A binder for this site on a thioredoxin domain-containing protein from Myxococcota has to cover greasy side chains that lie among charged ones, many of them acidic. Burying the former sheds water favorably, while burying the latter has a cost unless they find polar partners. The binder here is a nanobody of 117 residues, numbered sequentially along the chain rather than by an antibody scheme. All structures and outcomes below are model predictions, and none has been tested by experiment.

Target: MIELVNAERARAQTDDRQLLVYVGASWCEPCQYFHDAVDGGSLDQVFPNLRLLEFDLDRDRDRLAAAGYSSQMIPLFVAPGPDGRAGPRRTEGGIKGPGAVDNLRPRLEALLAAARADQN

Starting binder: DVQLVESGGGVVQPGGSLRLSCVASGYTINGYSIGWYRQAPGKEREKVAHIYRFDYIKYADSAKGRFTISRDESKNTVYLQMNSLRPEDTAAYYCRARLGFGGPYYWGQGTLVTVSS

Predicted starting complex, target first:
């Protein structure tokens, strides 16, 4: 997992994009609302430089735990640390229903800003 | 860079089946969404099916119940199984990968599906 995170972060940096690790599941209602919004393009101008490396909470359980990307609450967004393990900046959980994306948006904006500030 | 190569198109009779394949190279299909689009002659390109890493799948209404999207991560390949084909399914079918917000988007060359008696 760490090797994949580091490789994809290097690709994102080449494209002037910021990488987050994402953890979701197909049964997760806020995850579904988020990806419908992504697919529809409504978040493109809000997060023009965001790139996600996506994992499944259930299928990827062991490698997520080994690298420090575990959470009891999804959707989980984590900024990777310098070694590709989970860094300290994260946001976890969401709300059900049509307000799910509006709940996530400001939390993602804050996460991205904090992660940029950590990089000097 | 990312390349997508579709295969599996052809001519079939109504009620028939085809399986389309999209092989990706230069990027893993785990990192984002990948899906199928189609374009019939004289029509706009339309979504058919999309799949995410965590098996969240979306189908167009015209595809539900007849088409199945799936993937094989070990082969970096996405499939579209098309059953109960109808003449209106005649189109060029394209694979698209989306690697980030607002793009970049990568398209395959397309594979032609013709459903005729």
């Amino acid at each position: 997992m760490i090797e994949l995170v580091n490789a994809e972060r290097a690709r994102a940096q080449t494209d002037d994009r910021q990488l987050l690790v994402y953890v979701g599941a197909s049964w997760c209602e806020p995850c579904q609302y988020f990806h419908d919004a992504v697919d529809g393009g409504s978040l493109d101008q809000v997060f023009p430089n965001l790139r996600l490396l996506e994992f499944d909470l259930d299928r990827d359980r062991d490698r997520l735990a080994a690298a420090g990307y575990s959470s009891q609450m999804i959707p989980l967004f984590v900024a990777p640390g310098p070694d590709g393990r989970a860094g300290p900046r994260r946001t976890e959980g969401g709300i059900k229903g049509p307000g799910a994306v509006d709940n996530l948006r400001p939390r993602l904006e804050a996460l991205l800003a904090a992660a940029r500030a950590d990089q000097n | 860079d990312v390349q997508l190569v579709e295969s599996g198109g052809g001519v079939v009779q109504p009620g028939g089946s085809l399986r389309l394949s999209c092989v990706a190279s230069g990027y893993t299909i785990n990192g984002y969404s990948i899906g199928w689009y189609r374009q019939a002659p004289g029509k706009e390109r339309e979504k058919v099916a999309h799949i995410y890493r965590f098996d969240y799948i979306k189908y167009a209404d015209s595809a539900k119940g007849r088409f199945t999207i799936s993937r094989d991560e070990s082969k970096n390949t996405v499939y579209l199984q098309m059953n109960s084909l109808r003449p209106e399914d005649t189109a060029a079918y394209y694979c698209r990968a989306r690697l980030g917000f607002g793009g970049p988007y990568y398209w395959g060359q397309g594979t032609l599906v013709t459903v005729s008696s």

At the outset, the binder's CDR2 lies by the target's H35 and R59, while CDR3 reaches toward the target's V38, L43, F47, L50 and L52. Each mutant is compared with the working design, the best so far, which is initially the starting binder.

If the working design acquires Y to F at position 32, H to R at 50 and F to L at 101, which way does binding move? It is predicted to stay flat, so the edits are dropped. In CDR1, F32 extends its contacts from the target's V38 to F34, H35, L52 and E54. In CDR2, R50 turns a hydrogen bond with the target's D39 into a salt bridge. In CDR3, L101 gains a backbone hydrogen bond to the target's L50 but loses R17, L43 and L52. Gains and losses may cancel.

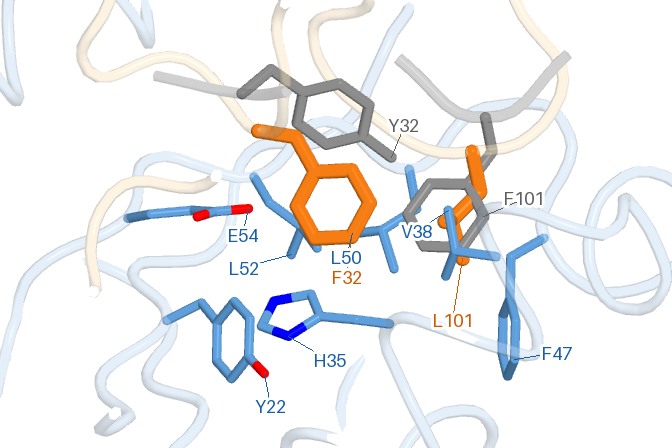
F101L and Y32F near the target's V38, F47, L50 and L52, with old side chains gray, new ones orange and target residues blue. Throughout, dashed lines are the polar contacts of just the one model drawn; the description keeps to bonds found in a majority of the models.

How does a mutant with Y to Q at 56, R to Q at 98 and L to E at 99 bind? About as the working design does, by prediction, and it is set aside. The binder's Q56 trades contact with the target's Q32 and H35 for a hydrogen bond to D36. Q98 loses the arginine's hold on the target's V38, D39 and D44, and E99 sits near the like-charged target E8. The contacts do not explain why this costs so little.

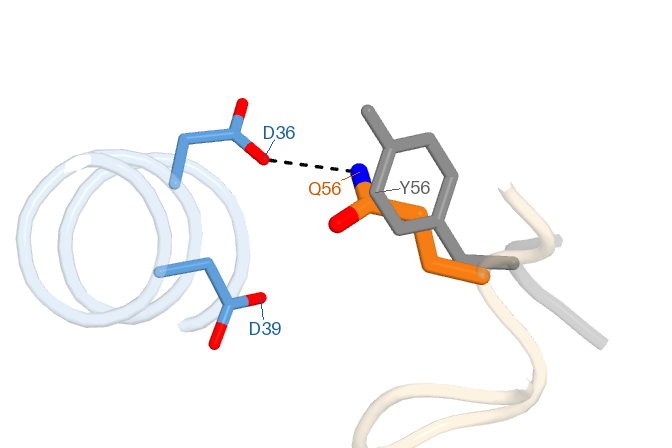
Y56Q beside the target's D36 and D39, with the old binder laid onto the new pose.

Imagine Y to G at 52, F to V at 101 and Y to F at 105. How does affinity compare? Predicted affinity is lower, and the mutant is discarded. The model cannot place it reliably, so only the old contacts offer clues. The binder's Y52 lay against the target's H35 and bonded to its backbone, F101 covered the hydrophobic patch, and Y105 only grazed the target's D44. Removing two rings plausibly leaves gaps, but no single edit can be blamed.

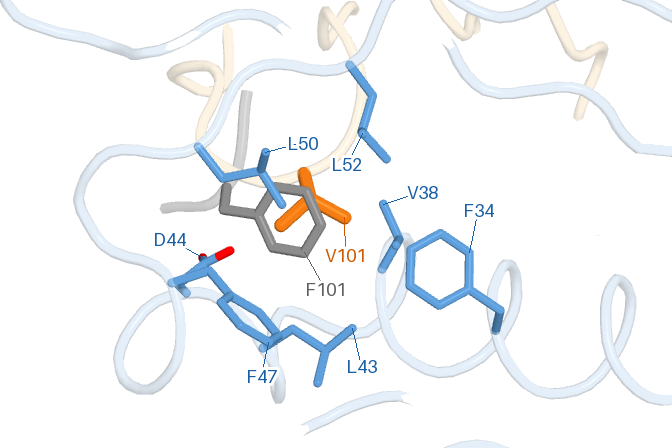
F101V amid the target's V38, L43, F47, L50 and L52.

What happens to binding with G to V at 103? Predicted binding stays put, and glycine remains. This CDR3 glycine made a backbone hydrogen bond to the target's R17, whereas valine has no lasting partner. That bond appears dispensable.

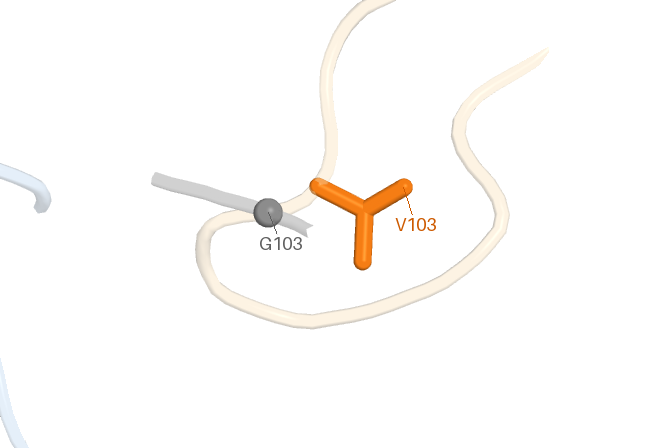
G103V, with no target residue close enough to draw.

Suppose the binder takes Y to I at 27, F to L at 54 and F to W at 101. Which way does binding go? Downward, the model predicts, so none is kept. No trustworthy pose emerges. The binder's Y27 had no stable contact, while F54 lay against the target's Y22, A25, S26, H35 and D56. Tryptophan may be too bulky for the patch that F101 occupied, though the edits cannot be separated.

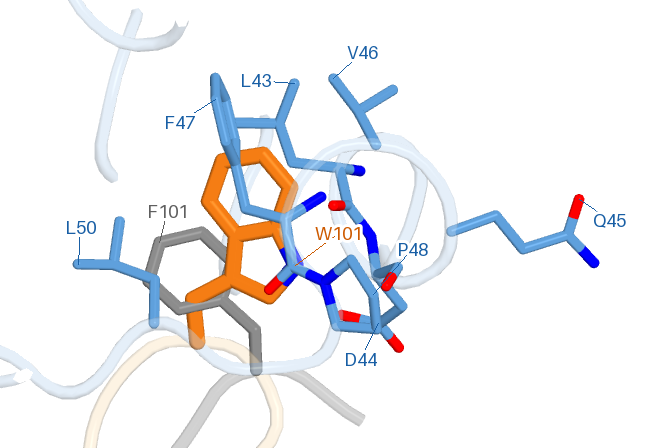
F101W near the target's L43, F47 and L50, with the mutant laid onto the earlier design's pose.

How does the mutant with G to I at 31 bind? Its computed binding is about the same, and the edit is left behind. The CDR1 glycine only brushed the target's E54, and isoleucine finds no consistent contact. Added hydrophobic bulk seems to earn nothing without a surface to cover.

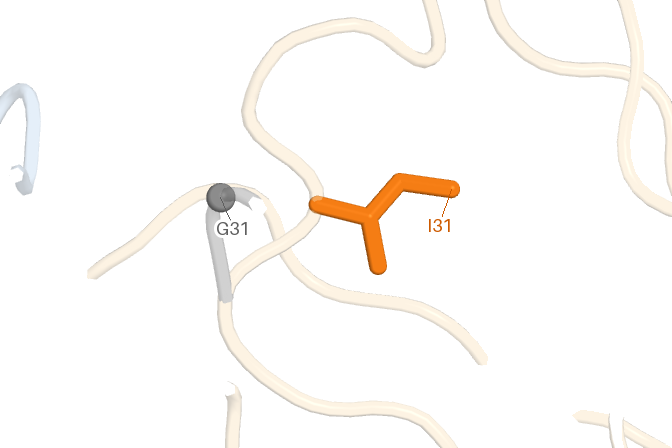
G31I, with the old binder laid onto the new pose and no target residue near enough to draw.

Picture a version with Y to D at 27, F to Y at 54 and D to L at 55. How does its affinity compare? It is predicted to be comparable, so the working design stands. The pose shifts, and the binder's D27 forms a salt bridge with the target's R11. Y54 gives up most of the phenylalanine's packing. L55 exchanges a salt bridge to the target's R59 for contact with Y22, G24, E54 and D56. The result looks like an even trade.

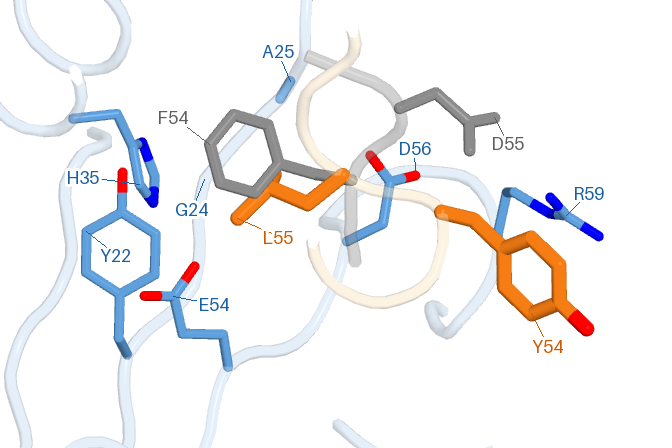
F54Y and D55L near the target's Y22, E54, D56 and R59.

What does Y to L at 56 do to binding? Little, according to the model, and tyrosine stays. The ring rested against the target's helical Q32 and H35, while leucine makes no persistent contact. As with glutamine earlier, this suggests the ring is not essential.

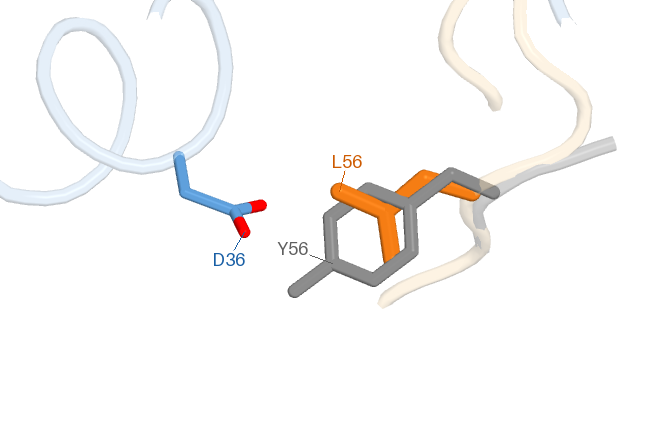
Y56L near the target's D36, with the old binder laid onto the new pose.

With R to L at 53, D to Y at 55 and G to A at 102, where does binding move? Probably nowhere, the prediction says, and the edits are not retained. In a shifted pose, the binder's L53 adds the target's F34 and H35 to its contact with E54. Y55 loses the salt bridge to the target's R59, and A102 swaps a backbone bond to the target's D44 for contact with P48. New nonpolar contacts may merely offset lost polar ones.

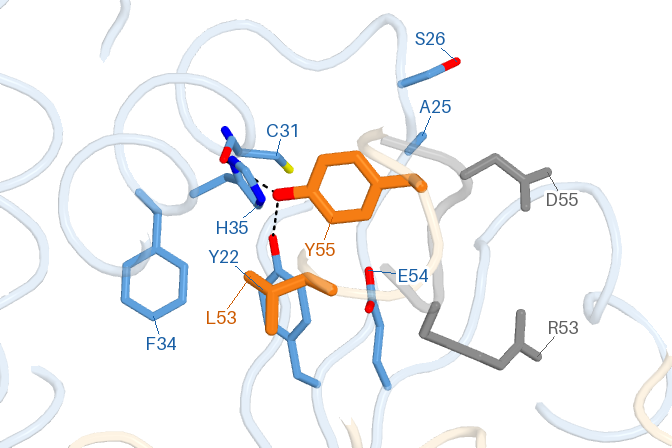
R53L and D55Y near the target's F34, H35 and E54, with the old binder laid onto the new pose.

How does a mutant with P to R at 104 bind? Much like the working design in the model, so proline is kept. It lightly touched the target's R17 and R51. Arginine, an unpromising partner for those positive charges, settles against nothing, and the pose shifts at no evident cost.

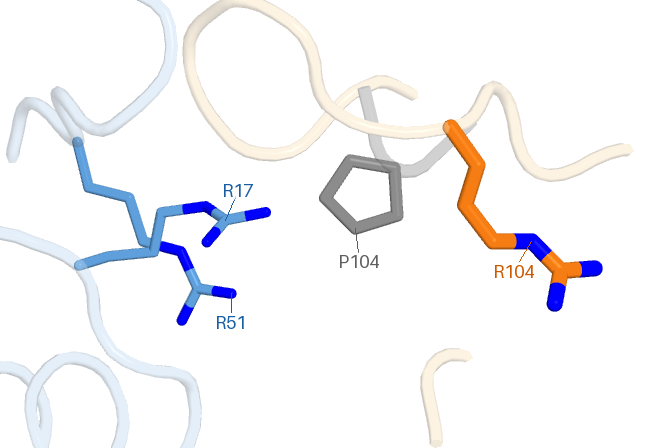
P104R near the target's R17 and R51.

Imagine that only D to N at 55 differs. How does affinity compare? Predicted affinity is roughly unchanged, and aspartate stays. The neutral amide loses the salt bridge to the target's R59 and only skims S26 and R59. Contacts appear elsewhere, including a backbone bond from the binder's N30 to the target's E54. All the replacements at 55 suggest that the salt bridge is expendable.

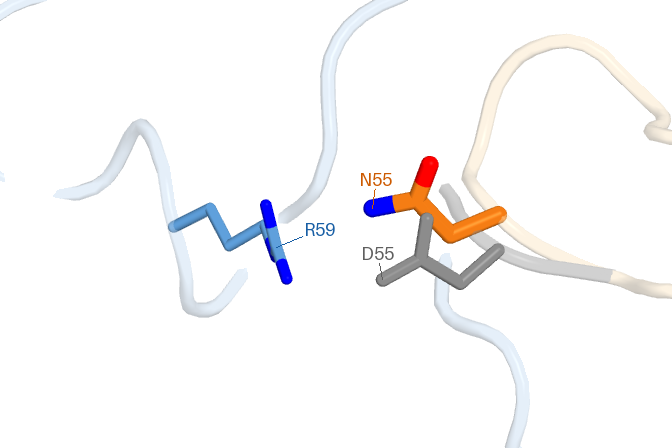
D55N beside the target's R59.

What happens to binding with Y to S at 105? It is expected to hold level, and the edit is dropped. This CDR3 tyrosine scarcely reached the target's D44, and serine has no regular contact, so there was probably little to lose.

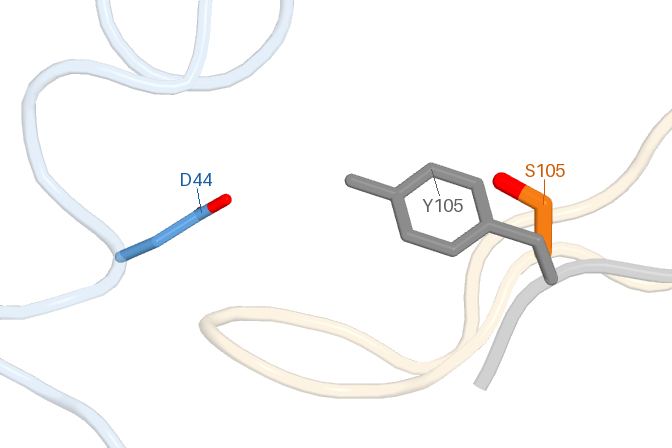
Y105S near the target's D44.

If the working design acquires L to E at 99 alone, which way does binding move? The prediction is flat, so leucine remains. It only grazed the target's R51, whereas glutamate forms a salt bridge with R11. An exposed ion pair may barely repay the water it displaces.

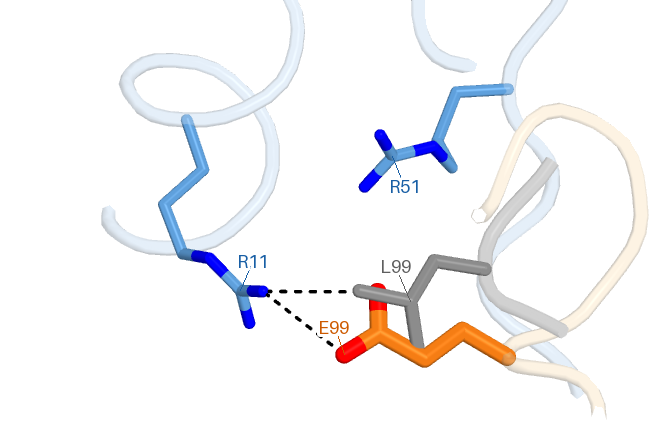
L99E near the target's R11 and R51.

How does the mutant with only Y to F at 32 bind? It is predicted to bind more tightly, and it becomes the working design. The ring keeps its contact with the target's V38 and adds L52. Losing the hydroxyl plausibly lets it sit better on these nonpolar side chains. The first mutant carried this edit too, so its companions there may have masked the benefit.

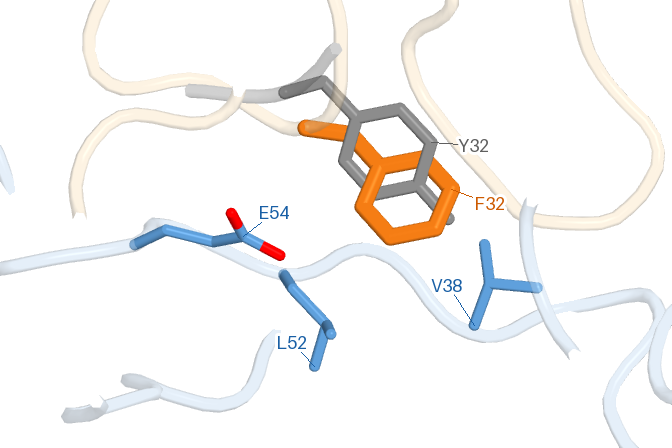
Y32F beside the target's V38, L52 and E54.

Imagine this design with Y to G at 56, F to I at 101 and G to N at 102. How does affinity compare? Predicted affinity is far lower, and the mutant is rejected. No dependable pose is found. In the working design, Y56 touches the target's Q32 and H35 and hydrogen-bonds to D36, F101 spans the hydrophobic patch, and G102 lies loosely by the target's D44 and P48. These contacts cannot single out a cause.

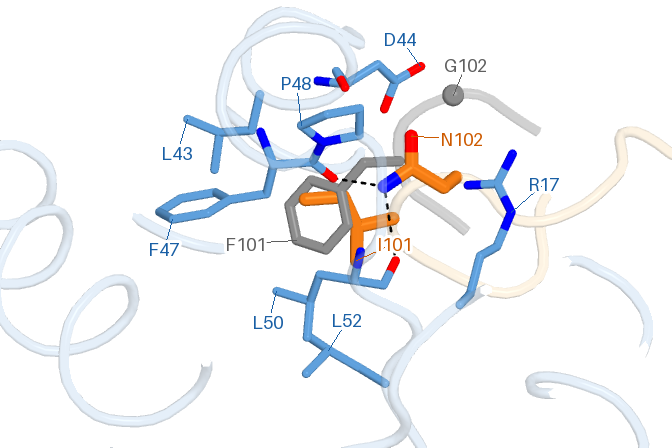
F101I and G102N near the target's L43, D44, F47, P48 and L50.

What happens with R to Y at 53, F to I at 101 and G to N at 102? Predicted binding increases, and all three edits are carried forward. The binder's R53 paired with the target's D60 but sat near the positive R59 and R63. Y53 removes that repulsion, lies against the target's E54, F55 and D60, and hydrogen-bonds to D60, R63 and, through its backbone, R59. I101 keeps most of the patch, and N102 nestles against the target's D44 and P48.

The previous mutant shared the CDR3 edits, so the contrast lies with positions 53 and 56. Tyrosine at 53 may help, glycine at 56 may loosen CDR2 in a way leucine and glutamine do not, or both may be true.

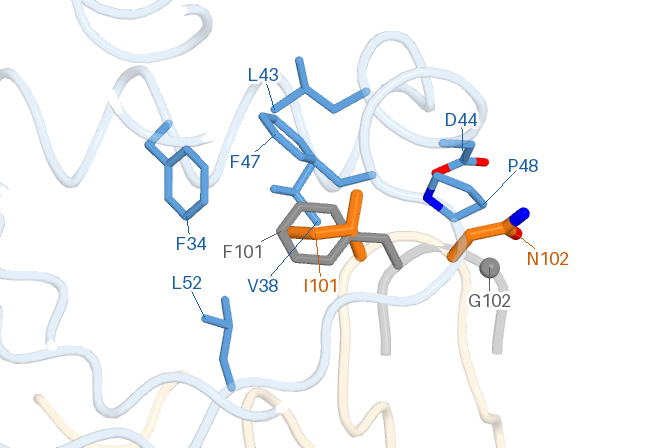
F101I and G102N among the target's V38, L43, D44, F47 and P48.

Suppose the working design now takes F to Y at 32, I to L at 101 and N to G at 102. Which way does binding move? Downward in the prediction, so the edits are dropped. The binder's Y32 loses the target's Y22 and F34 while gaining E54. L101 exchanges the target's F34 for L52, and G102 gives up packing against the target's D44 and P48, though its backbone bonds to D44. The restored hydroxyl is a reasonable suspect, given its earlier solo test, but the other edits may contribute.

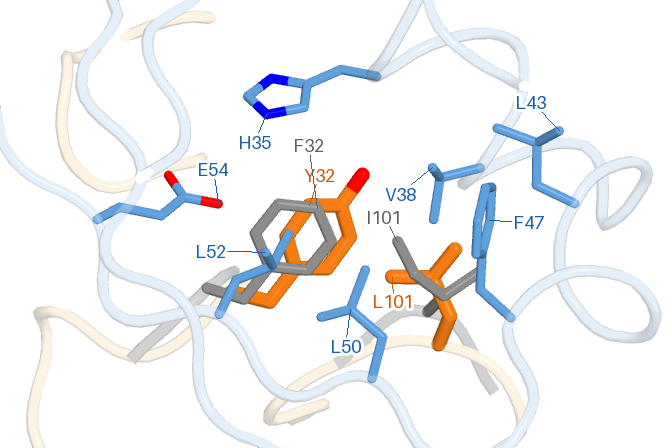
I101L and F32Y near the target's H35, V38, L50 and L52.

How does a mutant with F to A at 54 bind? More tightly, the model predicts, and the edit is kept. The CDR2 ring pressed against the target's Y22, G24, A25, S26, H35, E54 and D56, while alanine makes only glancing contact. Elsewhere, the binder's Y27 gains the target's E8 and F32 gains the target's E54, as T28 and N30 lose contacts. The contacts do not readily explain the improvement, though the ring may have crowded a fairly polar spot.

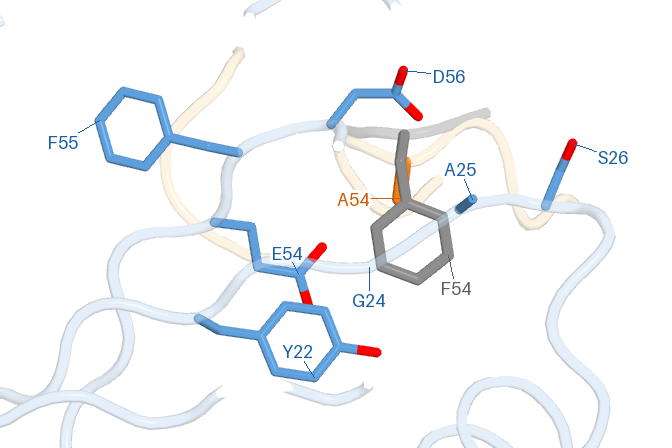
F54A near the target's A25, S26, E54 and D56.

This last mutant is the best overall, with a confidently modelled interface and far better predicted binding than the start. It carries Y to F at 32, R to Y at 53, F to A at 54, F to I at 101 and G to N at 102.

Final binder: DVQLVESGGGVVQPGGSLRLSCVASGYTINGFSIGWYRQAPGKEREKVAHIYYADYIKYADSAKGRFTISRDESKNTVYLQMNSLRPEDTAAYYCRARLGINGPYYWGQGTLVTVSS

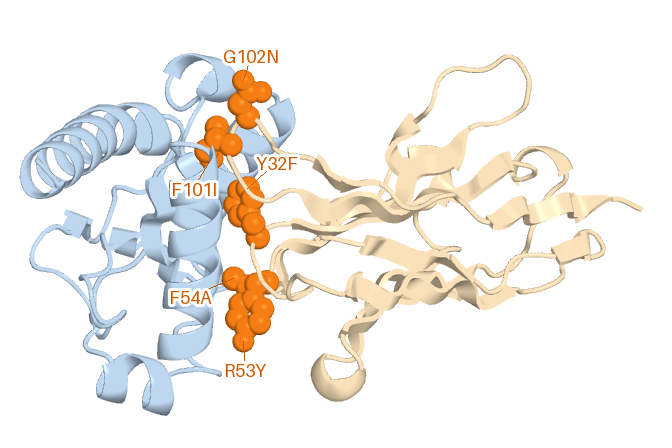
The whole final complex, with the target pale blue, the binder pale orange and side chains that differ from the start as orange spheres.

The predictions favor a binder that covers the target's V38, L43, F47, L50 and L52 with nonpolar side chains: phenylalanine rather than tyrosine at binder position 32, and isoleucine or phenylalanine at 101. Backbone hydrogen bonds from binder positions 31, 99 and 101 to the target's E54, L52 and L50 accompany that packing. The predictions also favor alanine over phenylalanine at 54. Tyrosine at 53, facing the target's R59, D60 and R63, and asparagine at 102, by the target's D44 and P48, are supported only as part of a group. The binder's H50, Y52, Y56, K58 and R98 supply polar partners for the target's acidic D36, D39 and D44.

Adding or removing a salt bridge makes little predicted difference, as do the lone edits at 31, 103, 104 and 105. The predictions argue against glycine at 52 or 56 and valine or tryptophan at 101, although each of these appears only alongside other edits.